Designing a minibinder against a cytochrome c domain protein

The target is a cytochrome c domain-containing protein from Cupriavidus, and the sequence used here may be just one domain of it.

Target sequence: MWHAALRLALASLATVLMAGAAHAEGQLQRGHANYVLHCSGCHLPDGSGKPAAGIPDMRATVPRLLATAAGRAFLIQVPGTSGSSLKDAEVAELMNWMLPALTGRQDIAPFTTEEVTRDRNQRLDDVAAHRAAILGTNR

The starting design is a minibinder of 89 residues: MPLTNPELNVMFQLFAKIAREEGDQEAIEGMELIRREQRYRRYGDDDDDDERRRRYRDIRRIYRRLRRRYRDRYSDDYIDDLERRYANQ

The site is a helical stretch of the target and the loop that follows it. Val36 and Leu37 form a hydrophobic patch, flanked by the polar His32 and Asn34, while the loop presents Leu44, Pro45 and Lys50. The binder meets this surface with its first two helices. All structures and outcomes described here are computational predictions evaluated at the interface, and none has been measured. Each trial changes the binder and is compared with the template, meaning the best design so far.

Trial 1 changes arginine 20 to glutamine and glutamate 32 to isoleucine, and predicted binding is reduced. In the template, Arg20 on the first helix hydrogen bonds to the target's Asn34 and forms a salt bridge with its Glu90. Glu32 on the second helix hydrogen bonds to the target's His32 and lies against its Val36 and Pro45. Both charges are removed together and the variant has no reliable placement, so neither change can be singled out.

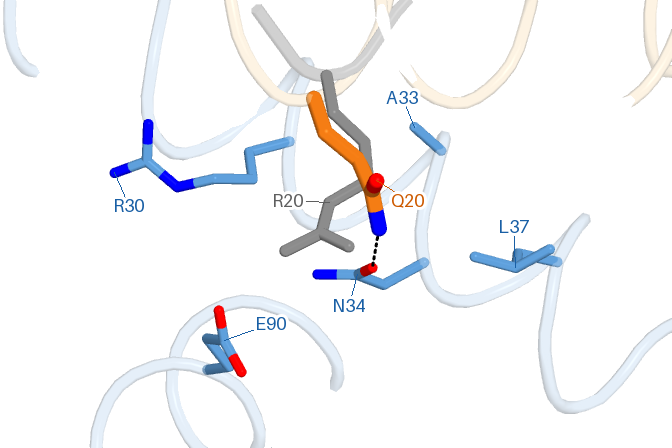
Arginine 20 to glutamine, with the old side chain in gray, the new one in orange, and target residues including Asn34 and Glu90 in blue. Only one of the repeated predictions is pictured each time, with dashes for its possible hydrogen bonds; the text counts only contacts that most of the models share.

Trial 2, arginine 20 to histidine with arginine 39 to lysine, underperforms in silico. The template's Arg39, on the second helix, rests on the target's Leu44 and hydrogen bonds to its Gly49 backbone, close to the like charge of its Lys50. Lysine keeps that charge, while histidine at 20 is shorter than arginine and mostly neutral. The binding mode becomes too uncertain to apportion the loss.

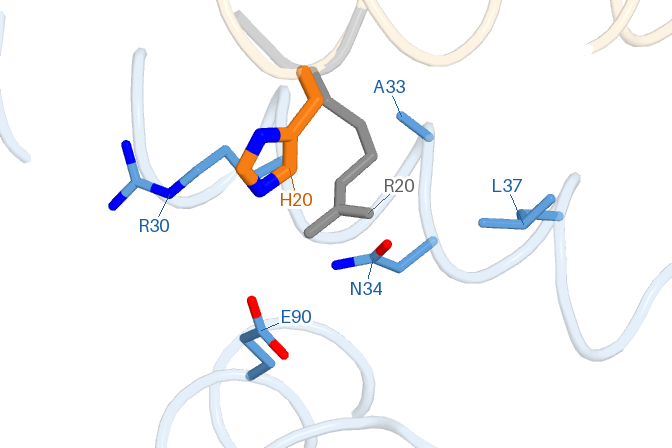
Arginine 20 to histidine, shown with the target's Arg30, Asn34 and Glu90.

Trial 3 changes glutamate 32 to tyrosine, which is computed to be unfavorable. No dependable complex emerges. A bulky, neutral ring may be a poor substitute for a flexible side chain that both fits against the target's Val36 and Pro45 and offers a carboxylate to its His32.

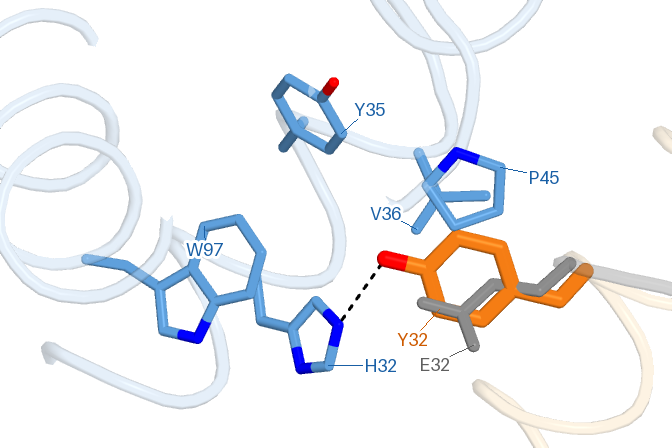
Glutamate 32 to tyrosine, shown with the target's His32, Val36 and Pro45.

In trial 4, alanine 16 to valine is predicted to be harmful. Ala16, on the first helix, only grazes the target's Leu37, and the variant cannot be docked with confidence. Valine's branched side chain is less suited to a helix, which may matter, but the contacts do not explain the result.

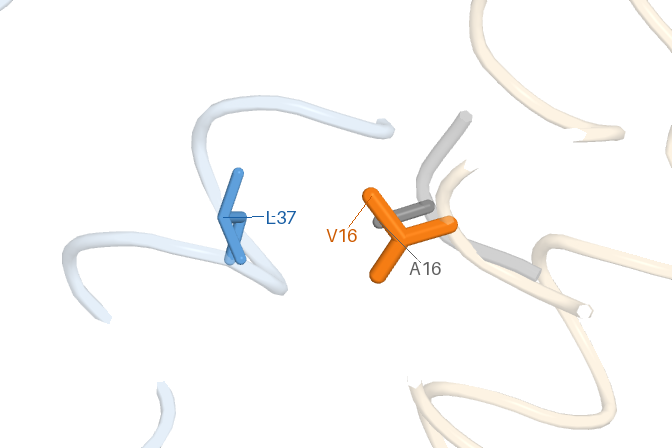
Alanine 16 to valine, shown with the target's Leu37.

Trial 5 combines arginine 39 to lysine with tyrosine 43 to glutamate, and predicted binding is essentially unchanged. The template's Tyr43, on the second helix, lies against the target's Lys50. Neither new side chain holds a lasting contact, and the binder's Glu32 leaves the target's Pro45, so these loop contacts seem to contribute little at this stage. The starting design remains the template.

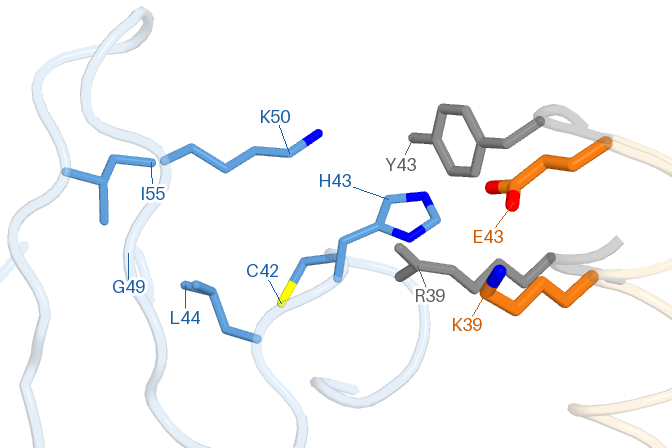
Arginine 39 to lysine and tyrosine 43 to glutamate, shown with the target's Leu44, Gly49 and Lys50.

Trial 6 changes arginine 20 to glutamate and is predicted to be damaging. The variant finds no convincing position on the target. Reversing the charge would put an acid near the target's Glu90, and a shorter side chain may not reach its Asn34. Glutamine and histidine also give up length and charge, so all the replacements are consistent with a preference for arginine.

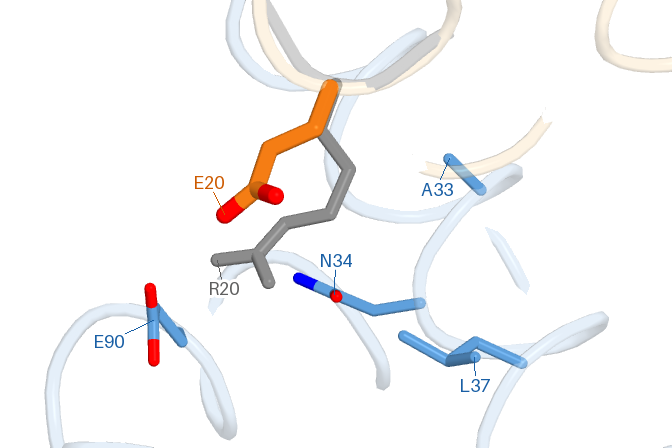
Arginine 20 to glutamate, with the variant laid onto the template's pose near the target's Asn34 and Glu90.

Trial 7, arginine 35 to phenylalanine, underperforms in silico. From the second helix, Arg35 hydrogen bonds to the backbone of the target's Val36 and Leu37 and sits against its Gly41. Phenylalanine has no donors to offer those backbone carbonyls, a likely reason why the model no longer settles on a clear complex.

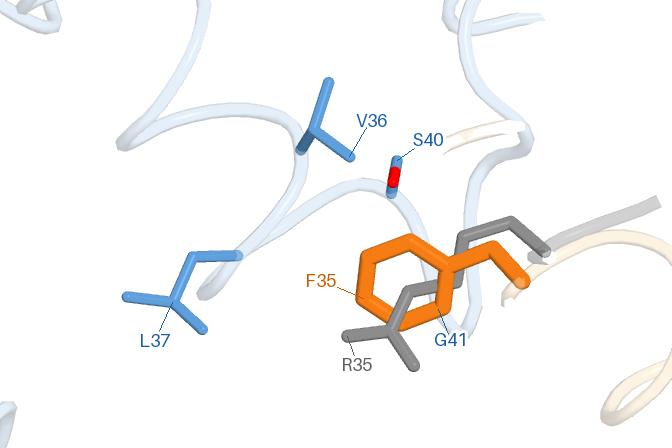
Arginine 35 to phenylalanine, shown with the target's Val36, Leu37, Ser40 and Gly41.

Trial 8 pairs glutamine 25 to glutamate with alanine 87 to glycine, and the pair is computed to be unfavorable. Gln25, early in the second helix, just brushes the target's Gln29 and His32, and Ala87 lies in a loop away from any stable contact. The variant's placement is uncertain, and such marginal contacts do not tell us why.

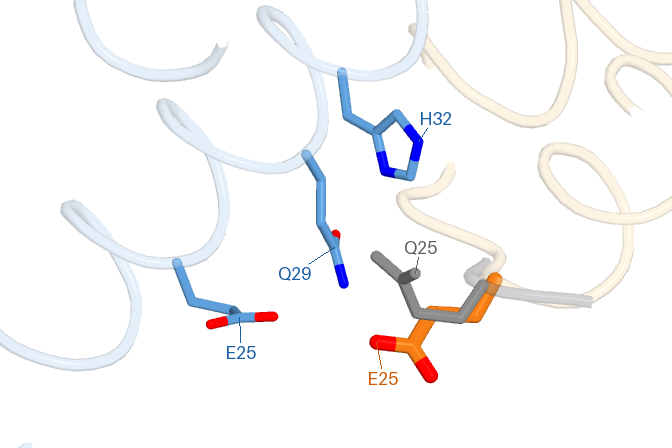
Glutamine 25 to glutamate, shown with the target's Glu25, Gln29 and His32.

Trial 9 changes glutamine 13 to histidine and glycine 30 to alanine, and predicted binding is improved. Neither original residue holds on to the target. His13, on the first helix, now skims the target's Leu37, while Ala30 stays out of contact but may steady the second helix. Elsewhere, the binder's Ala16 settles against Leu37 and its Arg35 gains a hydrogen bond to the target's Ser40. The benefit may be indirect and cannot be assigned to either change. Both enter the template.

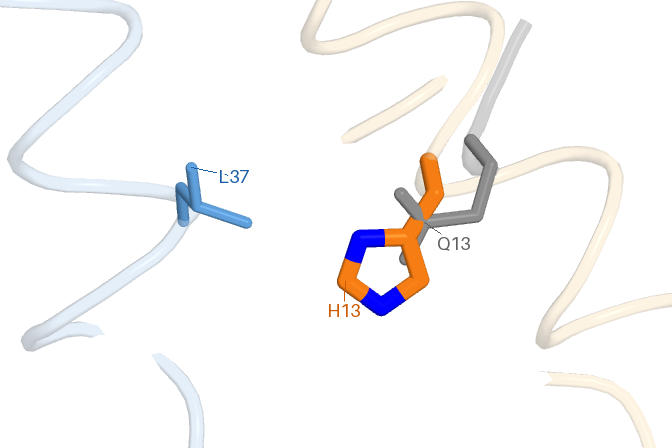
Glutamine 13 to histidine, shown with the target's Leu37.

In trial 10, phenylalanine 12 to leucine is predicted to be helpful. Phe12, on the first helix, touches the target's Val36 and Leu37, whereas leucine keeps only Leu37. The smaller side chain seems to let the helices reseat: the binder's His13, Arg20 and Met31 now pack against the target's Leu37, Arg30 and Ala33, respectively. The binder's Ile28 leaves Ala33, its Glu32 leaves Pro45, and its Arg20 loses the salt bridge to Glu90, which therefore looks dispensable. Leu12 is carried forward.

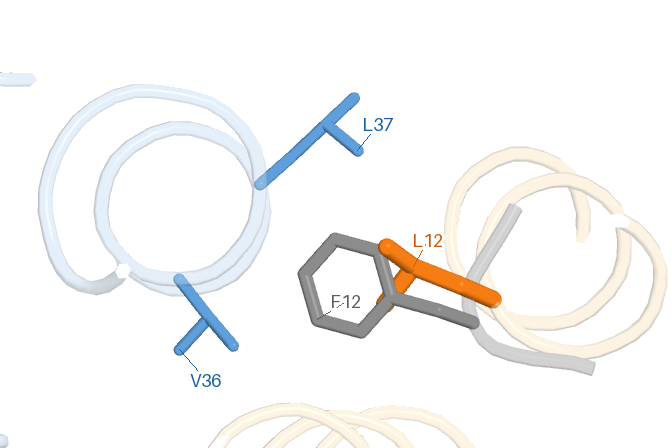
Phenylalanine 12 to leucine, shown with the target's Val36 and Leu37.

Trial 11, methionine 1 to glycine with arginine 39 to histidine, outperforms the template in silico by a wide margin. Position 1 has no stable contact before or after. Arg39 in this template bonds to the target's Ser40 backbone and lies on its Leu44 and Pro45. His39 instead hydrogen bonds to the backbone of the target's Cys42 and nestles against Cys42, Leu44 and Lys50. The binder's Glu32 regains Pro45, and its Arg35 adds packing on Val36 and Ser40. A compact, mostly neutral ring plausibly suits a niche beside a lysine, although the histidine is not tested alone. Both changes join the template.

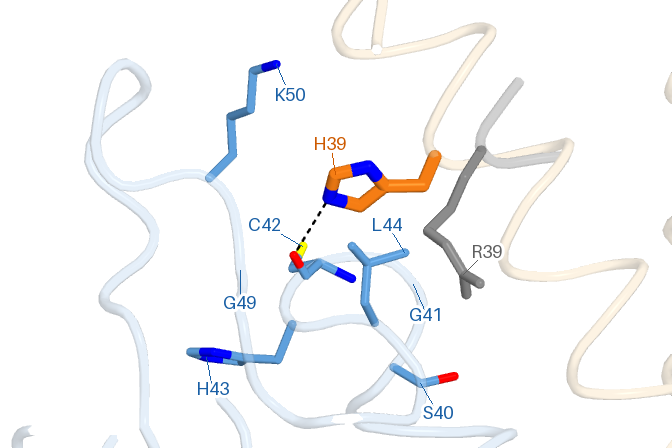
Arginine 39 to histidine, shown with the target's Ser40, Cys42, Leu44 and Lys50.

Trial 12 changes isoleucine 28 to arginine and glutamate 32 to aspartate, and predicted binding is sharply reduced. Ile28, on the second helix, covers the target's His32 and Ala33 in the current template, but arginine keeps only His32. Aspartate retains the target's Pro45 while losing both Val36 and the hydrogen bond to His32. The acid is probably too short, though the arginine may share the blame.

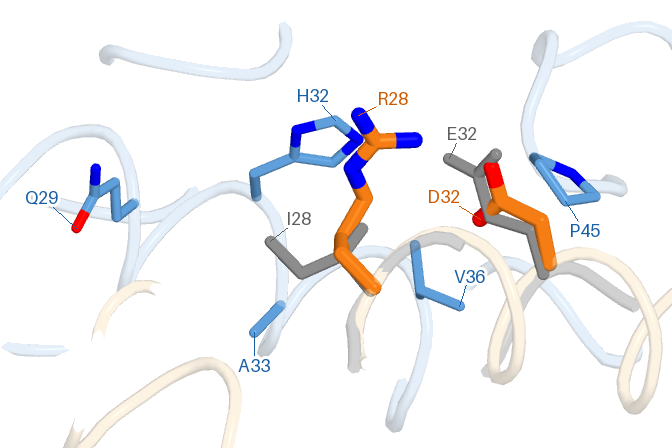
Glutamate 32 to aspartate and isoleucine 28 to arginine, shown with the target's His32, Ala33, Val36 and Pro45.

Trial 13, glutamate 32 to valine with tyrosine 43 to aspartate, is predicted to be very damaging. Valine preserves packing on the target's Val36 and Pro45 but cannot bond to its His32. Tyr43 by now spans the target's Lys50, Ala53 and Ile55, and aspartate trades all that for a salt bridge to Lys50. The binder's Arg42 gains a bond to the target's Gly41 backbone, but its Arg35 and Arg36 lose packing. The new polar contacts apparently cannot repay the combined losses.

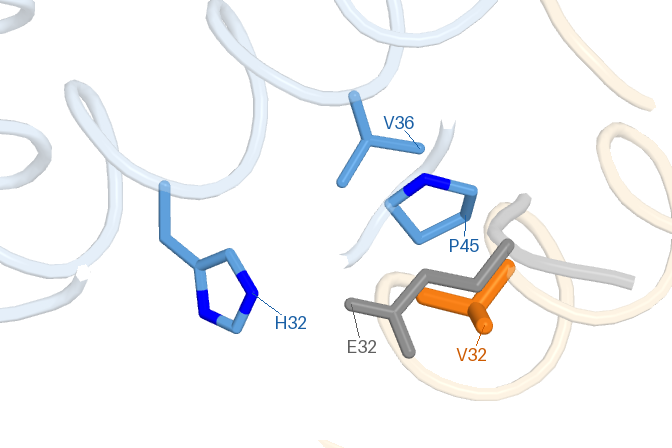
Glutamate 32 to valine, shown with the target's His32, Val36 and Pro45.

Trial 14 changes alanine 19 to glutamine and histidine 39 to arginine, and is computed to be strongly unfavorable. Ala19, on the first helix, makes only glancing contact with the target's Ala33, and the variant has no trustworthy binding mode. The result fits the idea that histidine suits the niche by the target's Cys42 and Lys50, but crowding by glutamine could also contribute.

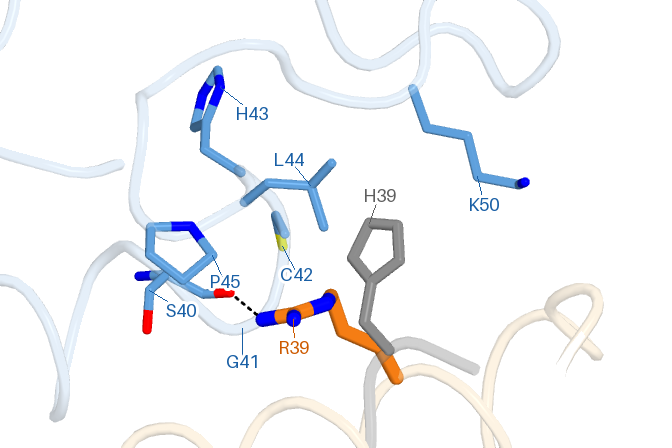
Histidine 39 to arginine, shown with the target's Cys42, Leu44 and Lys50.

In trial 15, alanine 16 to phenylalanine with tyrosine 43 to tryptophan is predicted to be tolerated, with no clear gain. Phe16 extends from the target's Leu37 to its Ala33 and Asn34, while the binder's Arg20 loses its hydrogen bond to Asn34. Tryptophan covers the same target residues as tyrosine: Lys50, Ala53 and Ile55. Extra packing may simply offset the lost bond, and the template is kept.

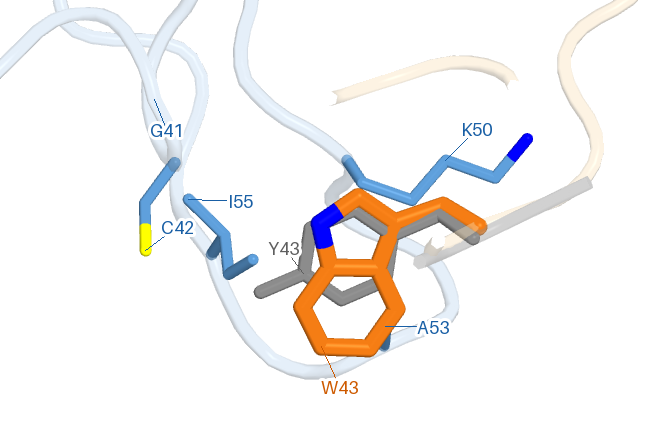
Tyrosine 43 to tryptophan, shown with the target's Lys50, Ala53 and Ile55.

Trial 16 combines alanine 16 to phenylalanine with glutamate 32 to histidine, and underperforms in silico. Phe16 makes the same contacts as before, and Arg20 again loses the target's Asn34. Histidine keeps glutamate's hydrogen bond and packing partners, while the binder's Ala19 backbone gains a bond to the target's Gln29 and its Arg35 packs on Leu37. The contacts alone do not explain the decline. Since Phe16 is tolerated in trial 15, suspicion falls on the loss of the carboxylate at 32.

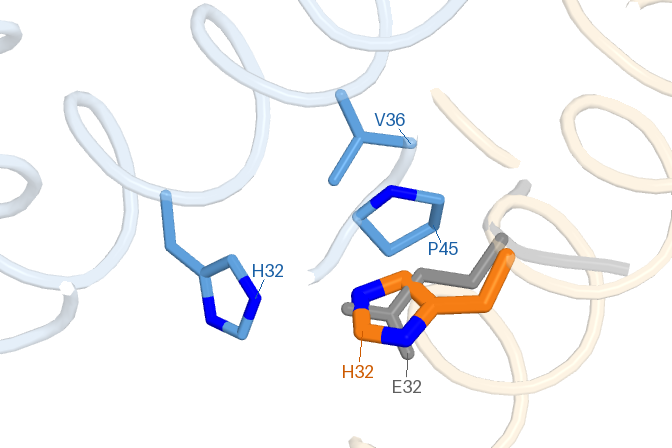
Glutamate 32 to histidine, shown with the target's His32, Val36 and Pro45.

Trial 17, isoleucine 28 to valine, is predicted to be harmless. The shorter side chain stays on the target's His32 and lets go of its Ala33, suggesting that this second contact matters little. With no clear gain, the template keeps isoleucine.

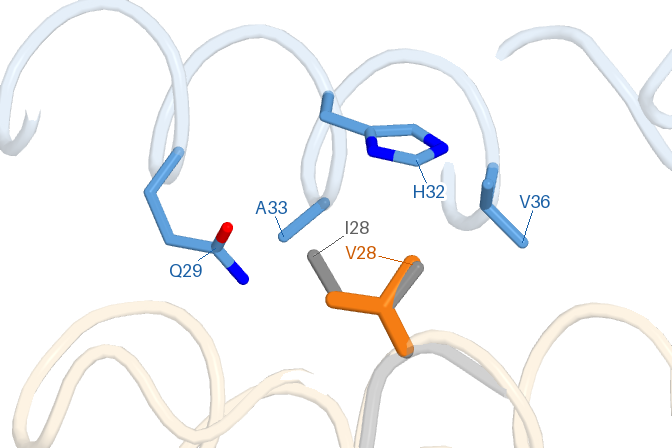
Isoleucine 28 to valine, shown with the target's His32 and Ala33.

Trial 18 changes glutamine 25 to proline, and predicted binding is about the same. The template's Gln25 hydrogen bonds to the target's Gln29, which proline merely grazes. That bond seems to be worth little, and proline is often accommodated near the start of a helix. The change is not adopted.

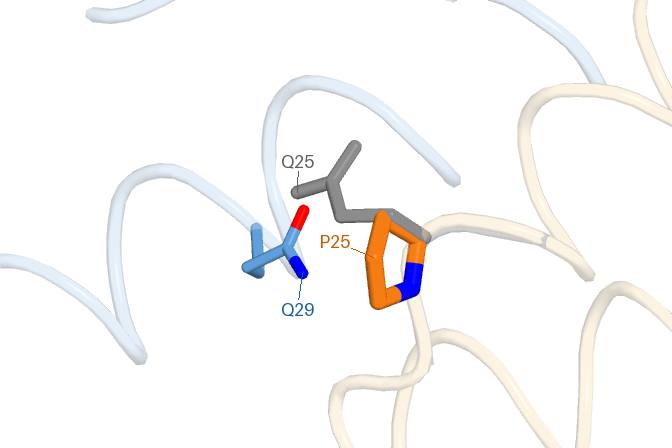
Glutamine 25 to proline, shown with the target's Gln29.

The best design overall comes from trial 11 and carries methionine 1 to glycine, phenylalanine 12 to leucine, glutamine 13 to histidine, glycine 30 to alanine and arginine 39 to histidine. Its interface is confidently modelled, and its predicted binding is far better than that of the starting design.

Its sequence is: GPLTNPELNVMLHLFAKIAREEGDQEAIEAMELIRREQHYRRYGDDDDDDERRRRYRDIRRIYRRLRRRYRDRYSDDYIDDLERRYANQ

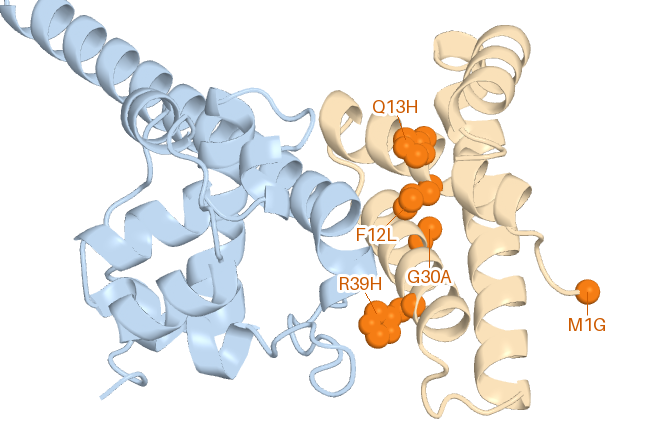
The final complex, with the target in pale blue, the binder in pale orange, and side chains that differ from the start as orange spheres.

The predictions favor a binder that surrounds the target's Val36 and Leu37 with modest hydrophobic side chains, here Leu12, Ala16 and Met31, and anchors that patch with polar contacts. The binder's Arg35 supplies donors to the target's backbone, its Arg20 reaches Asn34, and its Glu32 has the length and charge to engage the target's His32 while lying on Val36 and Pro45. Toward the loop, the models favor histidine at binder position 39, against the target's Cys42, and an aromatic ring at 43, across its Lys50, Ala53 and Ile55. The binder's Arg36 on Pro45 and its Asp45 paired with Lys50 complete that edge, though neither is tested. Position 28 accepts isoleucine or valine, and position 25 accepts proline.

The predictions argue against an acid at 20, phenylalanine at 35, valine at 16 and tyrosine at 32. On the weaker evidence of paired changes, they also discourage other replacements of Glu32, a return to arginine at 39, and giving up the ring at 43 for a salt bridge once it is well packed.